Nanobody recognition of a Cytophagales histidine kinase

The starting design was a 120-residue nanobody (VHH) that could not be placed on its target with any confidence. The target was a histidine kinase from Cytophagales, possibly represented here by a single domain.

Target sequence: MELSALDFQQARIKQVLFKSRLRSVLYGVREADEAMFSRQGNALGQWLDTVVKPHYGHHPEVREIDRTLQQMLSTGRSLATQYQRGLIEEARQGLDQINQQADRLTTLFDQLSHRVAIGA

Starting nanobody: DVQLVESGGGLVQAGGSLRLSCAASGFTVSDSYMYWGRQAPGKGREWVSFISPYGGNTAYASSVKGRFTISRDNAKNTLYLQMNNLKPEDTALYYCAKIDEYGGQLDESWGQGTQVTVSS

A model of the two together, with the target as the first chain:
């Protein structure tokens, strides 16, 4: 299965969706859904595990994407827990780390996209 | 029956402004994750801007940050994209989309798009 520019654009949407859902949780707009922090319940995690890794998993970018995603999901779960324990300001400040992890994912997906486009 | 109808595109000189509208029916804009995307001729689709339910979270692609503003009018059930300081590279078909996630899968509904052409 070949990855296209549309697939990488959809990956960016998936990560933005995760960030937005997490923020809604930390601001009390929605309750946390534990599935959002699991790879099976997260759209980006599911796509990475079922599409990207089987076909492109030997590329070094994919390994780093995998690690960064797992770190972001783990961070998100920790922030949701802090919020539930009443550490509201600390939890909201942790969104800066989520943003940094998301920015790193964007960079890595851009690198992978260029590699795939040139046949490597 | 979800429907999204974009309008407000046109021909504008570089440095100019346009406001795009996305009239929605069959669902409530304020309860939905929505975004603007664009597709330039001969290129893949590009994510432009995102808005969460209740307007608490917005996000922008780096290429448009500071120049574009996403918003909505809940009374009109309409999504907007204010585009300022337009550049020739902003020339594209602009479309809005509604996002849902169920069990790790994204489900998207798309509009037909409205053309924006920026002359130098």
């Amino acid at each position: 299965m070949e990855l296209s520019a549309l697939d990488f654009q959809q990956a960016r949407i998936k990560q933005v969706l995760f960030k937005s859902r997490l923020r809604s949780v930390l601001y009390g707009v929605r309750e946390a859904d534990e599935a959002m922090f699991s790879r099976q319940g997260n759209a980006l995690g599911q796509w990475l595990d079922t599409v990207v890794k089987p076909h492109y998993g030997h590329h070094p970018e994919v390994r780093e994407i995998d690690r960064t995603l797992q770190q972001m999901l783990s961070t998100g779960r920790s922030l949701a827990t802090q919020y539930q324990r009443g550490l509201i300001e600390e939890a909201r400040q942790g969104l800066d780390q989520i943003n940094q992890q998301a920015d790193r994912l964007t960079t890595l997906f851009d690198q992978l996209s260029h590699r795939v486009a040139i046949g490597a | 029956d979800v429907q999204l109808v974009e309008s407000g595109g046109g021909l504008v000189q570089a440095g100019g402004s346009l406001r795009l509208s996305c009239a929605a029916s069959g669902f409530t804009v304020s309860d939905s994750y929505m975004y603007w995307g664009r597709q330039a001729p001969g290129k893949g689709r590009e994510w432009v801007s995102f808005i969460s339910p209740y307007g608490g979270n917005t996000a922008y692609a780096s290429s448009v940050k500071g120049r574009f503003t996403i918003s909505r009018d809940n009374a009109k059930n309409t999504l907007y994209l204010q585009m300022n300081n337009l550049k020739p590279e902003d020339t594209a078909l602009y479309y809005c989309a509604k996002i849902d996630e169920y069990g790790g899968q994204l489900d998207e509904s798309w509009g037909q798009g409205t053309q924006v052409t920026v002359s130098s």

Every structure and every judgment about binding below came from computation, with no experimental measurement behind it. Residues are numbered sequentially along each chain, rather than by an antibody convention. All mutations were in the binder's complementarity-determining regions (CDRs), and target residues are always identified as such. Each candidate was made from and compared with the current lead, the best design up to that point.

Candidate 1. Pro53→Gln/Glu101→Trp replaced a rigid residue in CDR2 and an acidic one in CDR3, neither with assignable contacts. The pair ranked worse than the starting design. Its placement was also uncertain, so no structural explanation was available.

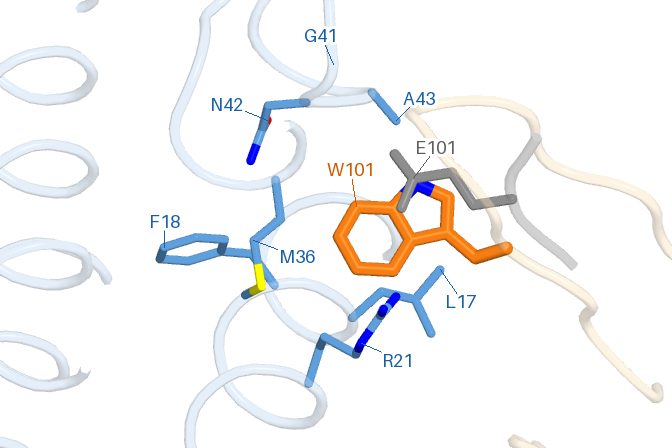
Glu101→Trp, with the old side chain in gray, the new one in orange and target residues, including Leu17, Arg21 and Ala43, in blue. Each close-up shows one of several predicted models, with close polar atoms joined by dashes; the text counts only contacts that most of the models share.

Candidate 2. Leu106→Asn exchanged a hydrophobic CDR3 side chain, whose partners were unknown, for a polar amide. Predicted affinity decreased. The binder still had no reliable position, leaving the loss of nonpolar surface as only a possible cause.

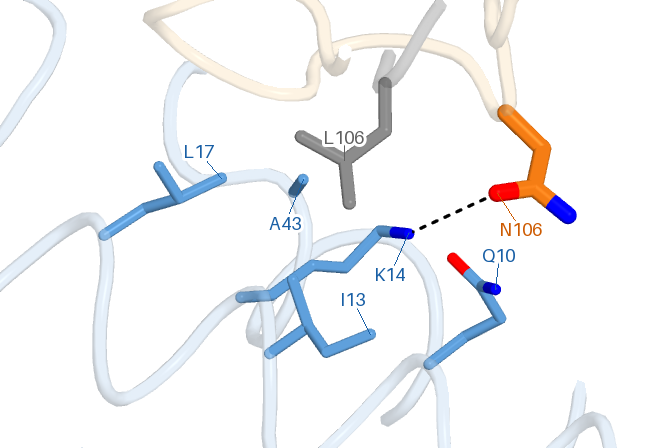
Leu106→Asn with target Gln10, Ile13, Lys14, Leu17 and Ala43.

Candidate 3. Phe50→Trp/Leu106→Ile enlarged an aromatic residue in CDR2 and moved a side-chain branch in CDR3, again at sites without defined contacts. The candidate was inferior by the score. No dependable pose emerged to account for this, and the starting design remained the current lead.

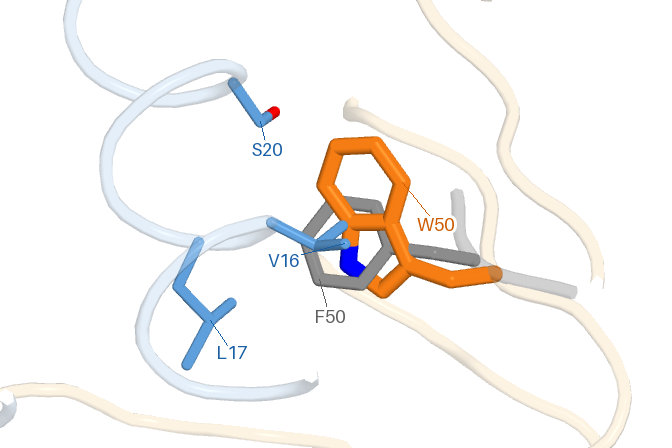
Phe50→Trp with target Val16, Leu17 and Ser20.

Candidate 4. Tyr54→Glu put a flexible acid in place of a CDR2 aromatic residue with no established partner. It ranked far better and became the current lead. The binder now had a defined pose, in which Glu54 only grazed target Ser24. Removing the bulky ring may therefore have mattered more than adding the charge.

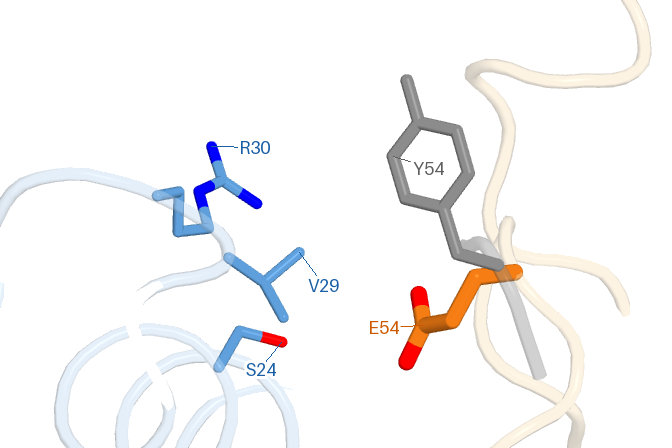
Tyr54→Glu with target Ser24, Val29 and Arg30.

Candidate 5. Ser52→Gly/Ile99→Val trimmed residues that made marginal contact, Ser52 with target Ser20 and Ile99 with target Ile13 and Leu17. Predicted affinity increased greatly, and both mutations were carried forward. Gly52 still only brushed target Ser20, whereas Val99 rested against target Leu17. Binder Tyr33 gained a hydrogen bond to target Ser24, Pro53 met target Val29, and Glu54 formed a salt bridge with target Arg23. Asn57 lost its bond to that arginine, and Glu101 its packing with target Leu17. Smaller residues plausibly let the binder settle against the helix, although this comparison could not divide the credit.

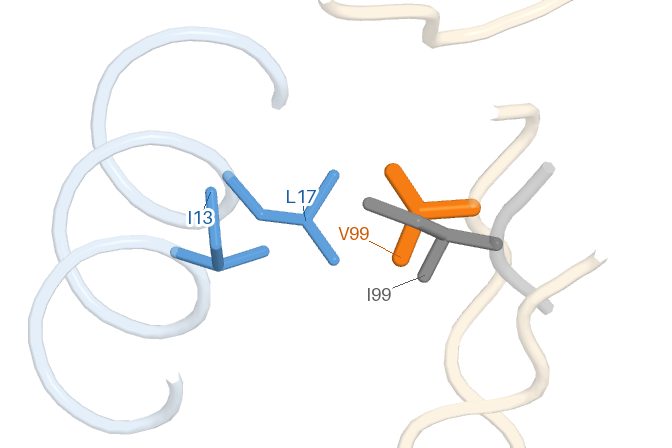
Ile99→Val with target Ile13 and Leu17.

Candidate 6. Glu54→Gly removed the side chain that paired with target Arg23 and lay against target Tyr27 and Val29. The result was superior by the score and became the current lead. Gly54 merely skimmed target Val29, and Pro53 no longer packed there. However, the backbones of Pro53 and Gly55 now hydrogen-bonded to target Ser24 and Arg23, respectively, and framework Glu46 reached target Gln9. Glycine probably allowed a main-chain fit worth more than the salt bridge.

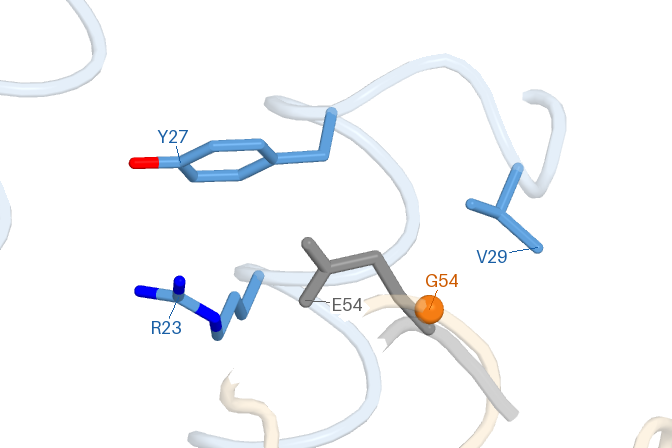
Glu54→Gly with target Arg23, Tyr27 and Val29.

Candidate 7. Pro53→Tyr/Gly104→Asn added bulk to CDR2 and CDR3. Pro53 had bonded to target Ser24 and leaned on target Arg30, while Gly104 lightly touched target Gln40 through Ala43 and Gln46. This candidate ranked far worse. Tyr53 kept proline's contacts and added target Val29, but Asn104 found no steady partner. The binder shifted, gaining a salt bridge from Glu101 to target Arg30 while losing, among other contacts, the bond from Tyr33 to target Ser24. Either larger residue could have displaced it.

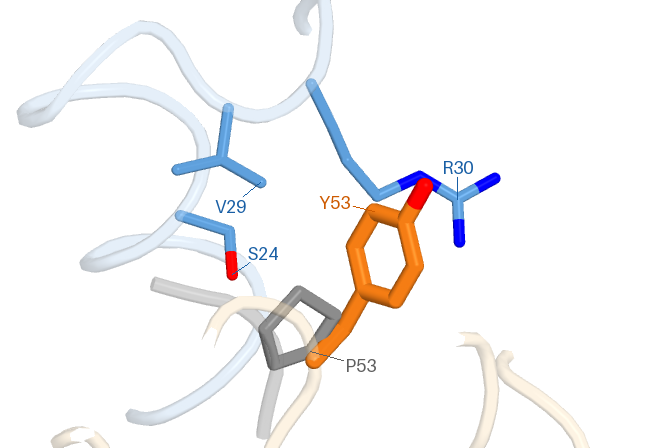
Pro53→Tyr with target Ser24, Val29 and Arg30.

Candidate 8. Asn57→Ser/Gly104→Thr altered the same glycine and shortened an asparagine that hydrogen-bonded to target Ser20 and Ser24 and lay against target Arg23. Predicted affinity decreased sharply. Ser57 retained only a bond to target Ser20, and Thr104 scarcely reached target Ala43. The pose moved, and both Tyr33 and Pro53 lost their bonds to target Ser24. A thinner polar network and crowding in CDR3 were both plausible causes.

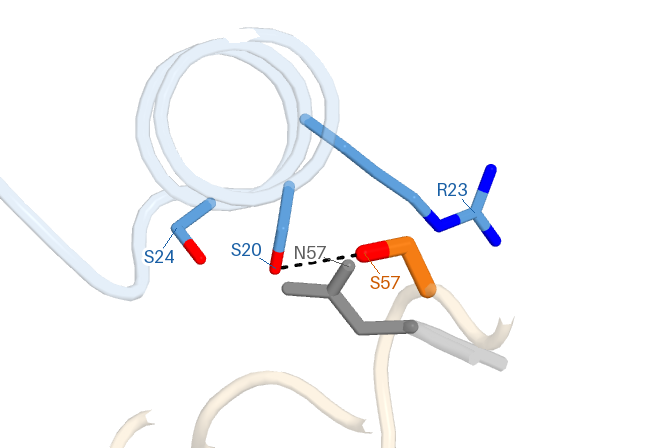
Asn57→Ser with target Ser20, Arg23 and Ser24.

Candidate 9. Pro53→Gln changed only the proline that contacted target Ser24 and Arg30. It was far inferior by the score. Gln53 reached both residues, but no longer bonded to the serine through its backbone. Binder Tyr33 and Asn57 lost their bonds to that serine, and Gly56 its bond to target Arg23. The long, flexible amide may have disrupted a network that proline helped to organize.

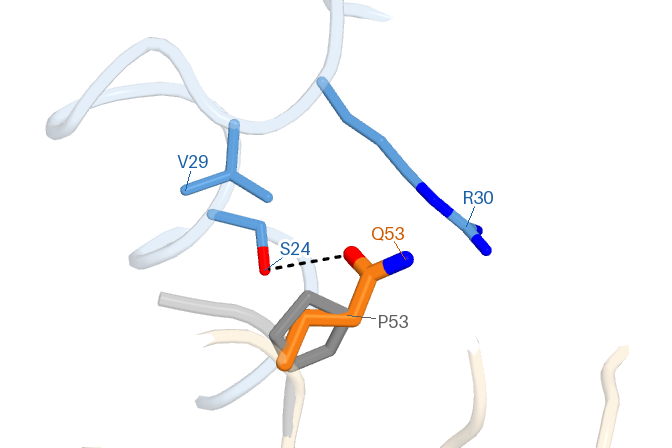
Pro53→Gln with target Ser24, Val29 and Arg30.

Candidate 10. Gly52→Ser/Tyr102→Glu restored serine where glycine brushed target Ser20 and replaced a CDR3 tyrosine that had no persistent target contact. A large decrease in predicted affinity followed. Contacts at the mutated sites were unchanged, but Tyr33 switched its hydrogen bond from target Ser24 to target Arg30. Asp31 lost its backbone bond to that arginine, and Glu46 its packing with target Gln9. The effect appeared indirect and could not be assigned to either mutation from this pair alone.

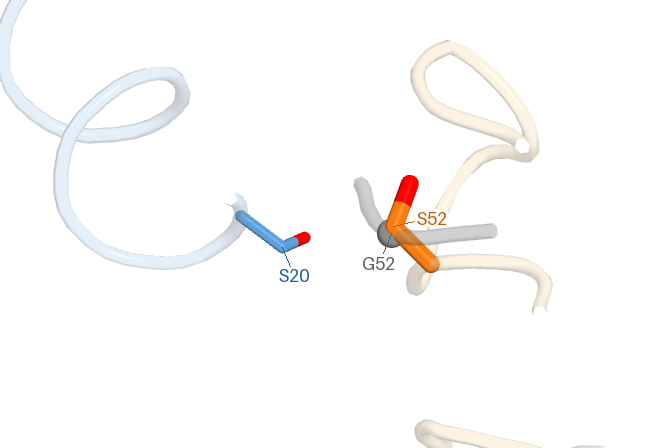
Gly52→Ser with target Ser20.

Candidate 11. Gly55→Asp added an acid to a residue whose backbone bonded to target Arg23. The ranking was essentially unchanged, and the current lead was retained. Asp55 made the same bond, suggesting that the main chain did the work here.

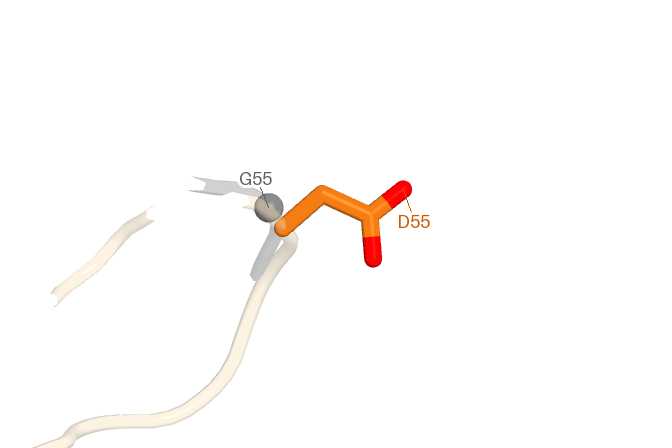
Gly55→Asp, with no target residue near enough to be drawn.

Candidate 12. Pro53→Thr/Gln105→His replaced the proline beside target Ser24 and Arg30, along with a glutamine that hydrogen-bonded to target Gln46. The pair ranked worse. Thr53 bonded to target Ser24 through both backbone and side chain but gave up the arginine contact. His105 only glanced off target Ala43 and Gln46, and Gly103 lost its backbone bond to the latter. Poorer anchoring of CDR3 may have contributed, though neither mutation was tested alone.

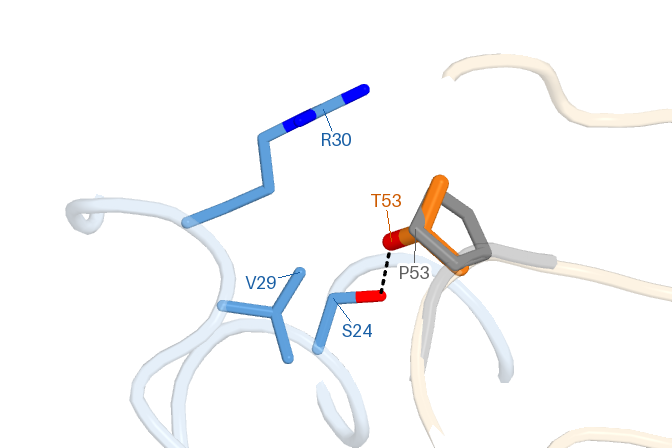
Pro53→Thr with target Ser24, Val29 and Arg30.

Candidate 13. Gly52→Ser, this time by itself, added a small side chain at the faint contact with target Ser20. Predicted affinity decreased steeply. Ser52 touched its neighbor no more firmly. Although Asn57 gained a bond to target Arg23, the interactions of Asp31, Tyr33 and Glu46 with target Arg30, Ser24 and Gln9, respectively, were lost again. Serine alone thus sufficed for a penalty like that of candidate 10, probably because the fitted loop had little room for it.

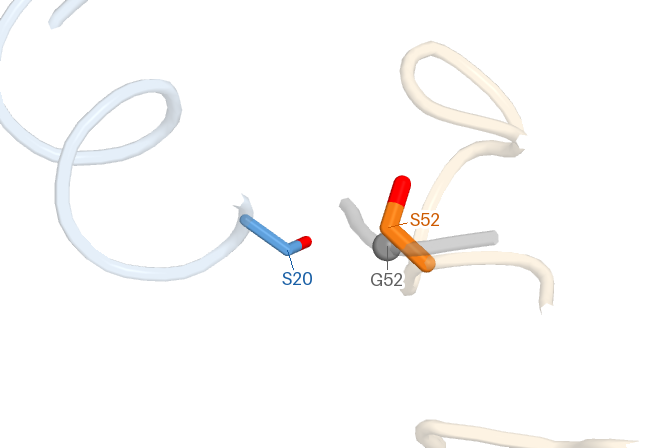
Gly52→Ser beside target Ser20.

Candidate 14. Gly104→Thr placed a branched side chain where glycine skirted target Gln40 through Ala43 and Gln46. It proved inferior by the score. Thr104 made only light contact with target Ala43 and Gln46. Binder Glu101 gained a salt bridge to target Arg30 but lost its hydrogen bond and packing with target Ala43. Threonine may have hindered the CDR3 conformation that fitted this surface.

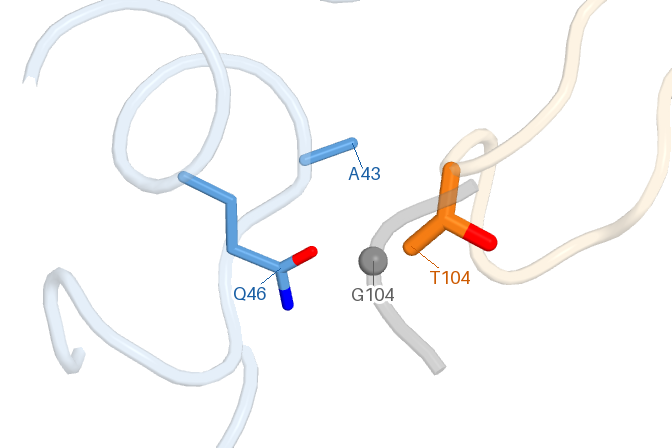
Gly104→Thr with target Ala43 and Gln46, the old binder overlaid on the new pose.

Candidate 15. Pro53→Val exchanged the ring beside target Ser24 and Arg30 for a branched hydrocarbon. It ranked about level with the current lead, which was kept. Val53 preserved proline's contacts and added target Val29. Asp31 gained a salt bridge to target Arg30, while Gly55 lost its bond to target Arg23. Compact, nonpolar character seemed more important than the ring itself.

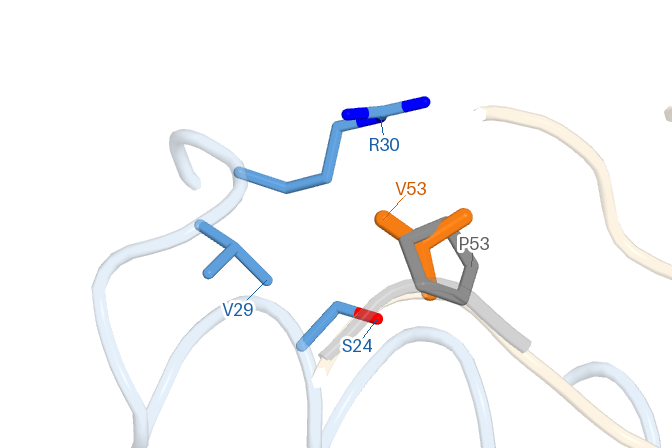
Pro53→Val with target Ser24, Val29 and Arg30.

Candidate 16. Phe50→Tyr added a hydroxyl to the ring lying across target Val16, Leu17 and Ser20. The candidate ranked far worse. Tyr50 covered the same residues, but Tyr33 lost its bond to target Ser24. The hydroxyl may have been costly to bury against this largely hydrophobic patch, or may have disturbed Tyr33.

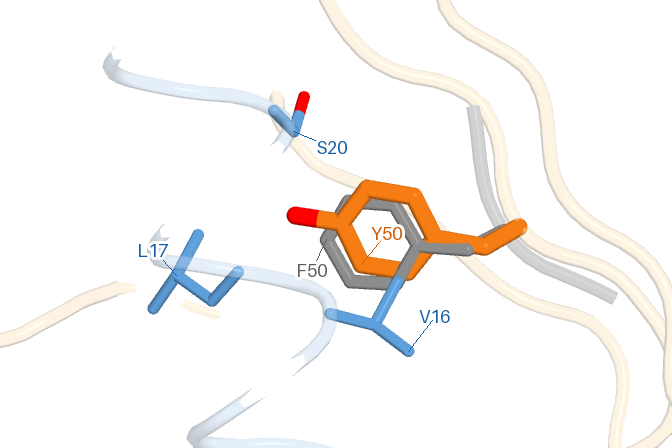
Phe50→Tyr with target Val16, Leu17 and Ser20.

Candidate 17. Glu101→Asp shortened the acid that formed a salt bridge with target Arg21 and bonded to the backbone of target Ala43. Predicted affinity held about steady, and the mutation was not carried forward. Asp101 kept both interactions and also packed against target Asn42, while Gly103 lost its bond to target Gln46. Either chain length apparently delivered the carboxylate adequately.

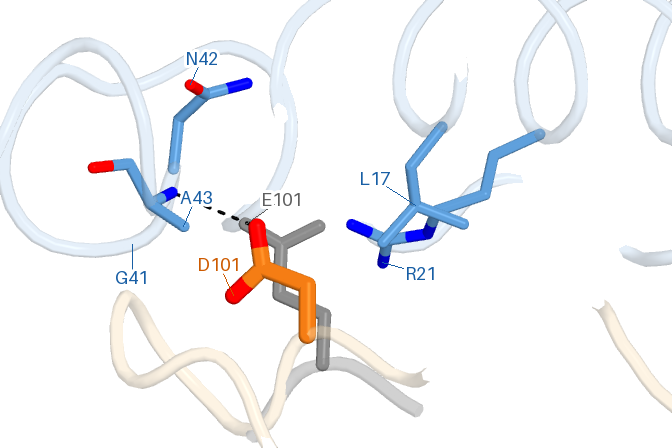
Glu101→Asp with target residues including Arg21, Asn42 and Ala43.

The best design overall was candidate 6, which differed from the start by Ser52→Gly/Tyr54→Gly/Ile99→Val. It ranked far better than the starting design and had a confidently predicted interface.

Final nanobody: DVQLVESGGGLVQAGGSLRLSCAASGFTVSDSYMYWGRQAPGKGREWVSFIGPGGGNTAYASSVKGRFTISRDNAKNTLYLQMNNLKPEDTALYYCAKVDEYGGQLDESWGQGTQVTVSS

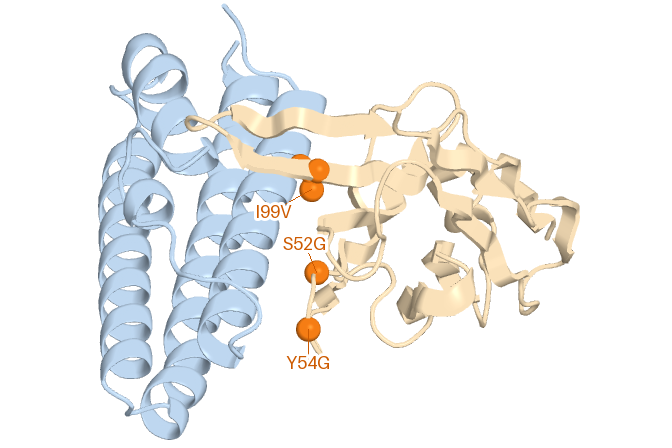
The final complex, with the target in pale blue, the binder in pale orange and side chains differing from the start as orange spheres.

The predictions favored a binder that covered the helical patch at target Ile13, Val16 and Leu17 with aromatic and aliphatic side chains, supplied by Tyr33, Tyr35, Trp47, Phe50 and Val99. Framework Arg45 and Glu46 extended the contact to target Leu6 and Gln9, and Leu106 lay against target Lys14 and Ala43.

Around target Ser20, Arg23 and Ser24, they favored a compact CDR2 that hydrogen-bonded through its backbone and Asn57, with glycine at binder positions 52 and 54 and proline or valine at 53. Position 55 tolerated aspartate. The bond from binder Tyr33 to target Ser24 was a useful sign of this fit, since it vanished in every candidate that ranked far worse. In CDR3, the favored arrangement had either acid at 101 facing target Arg21, glycine at 104, and Gln105 bonded to target Gln46.

The predictions argued against serine at binder position 52, glutamine at 53, large side chains at 54, threonine at 104 and a hydroxyl on Phe50. On this surface, they rewarded close fit and an intact hydrogen-bond network more consistently than an added salt bridge.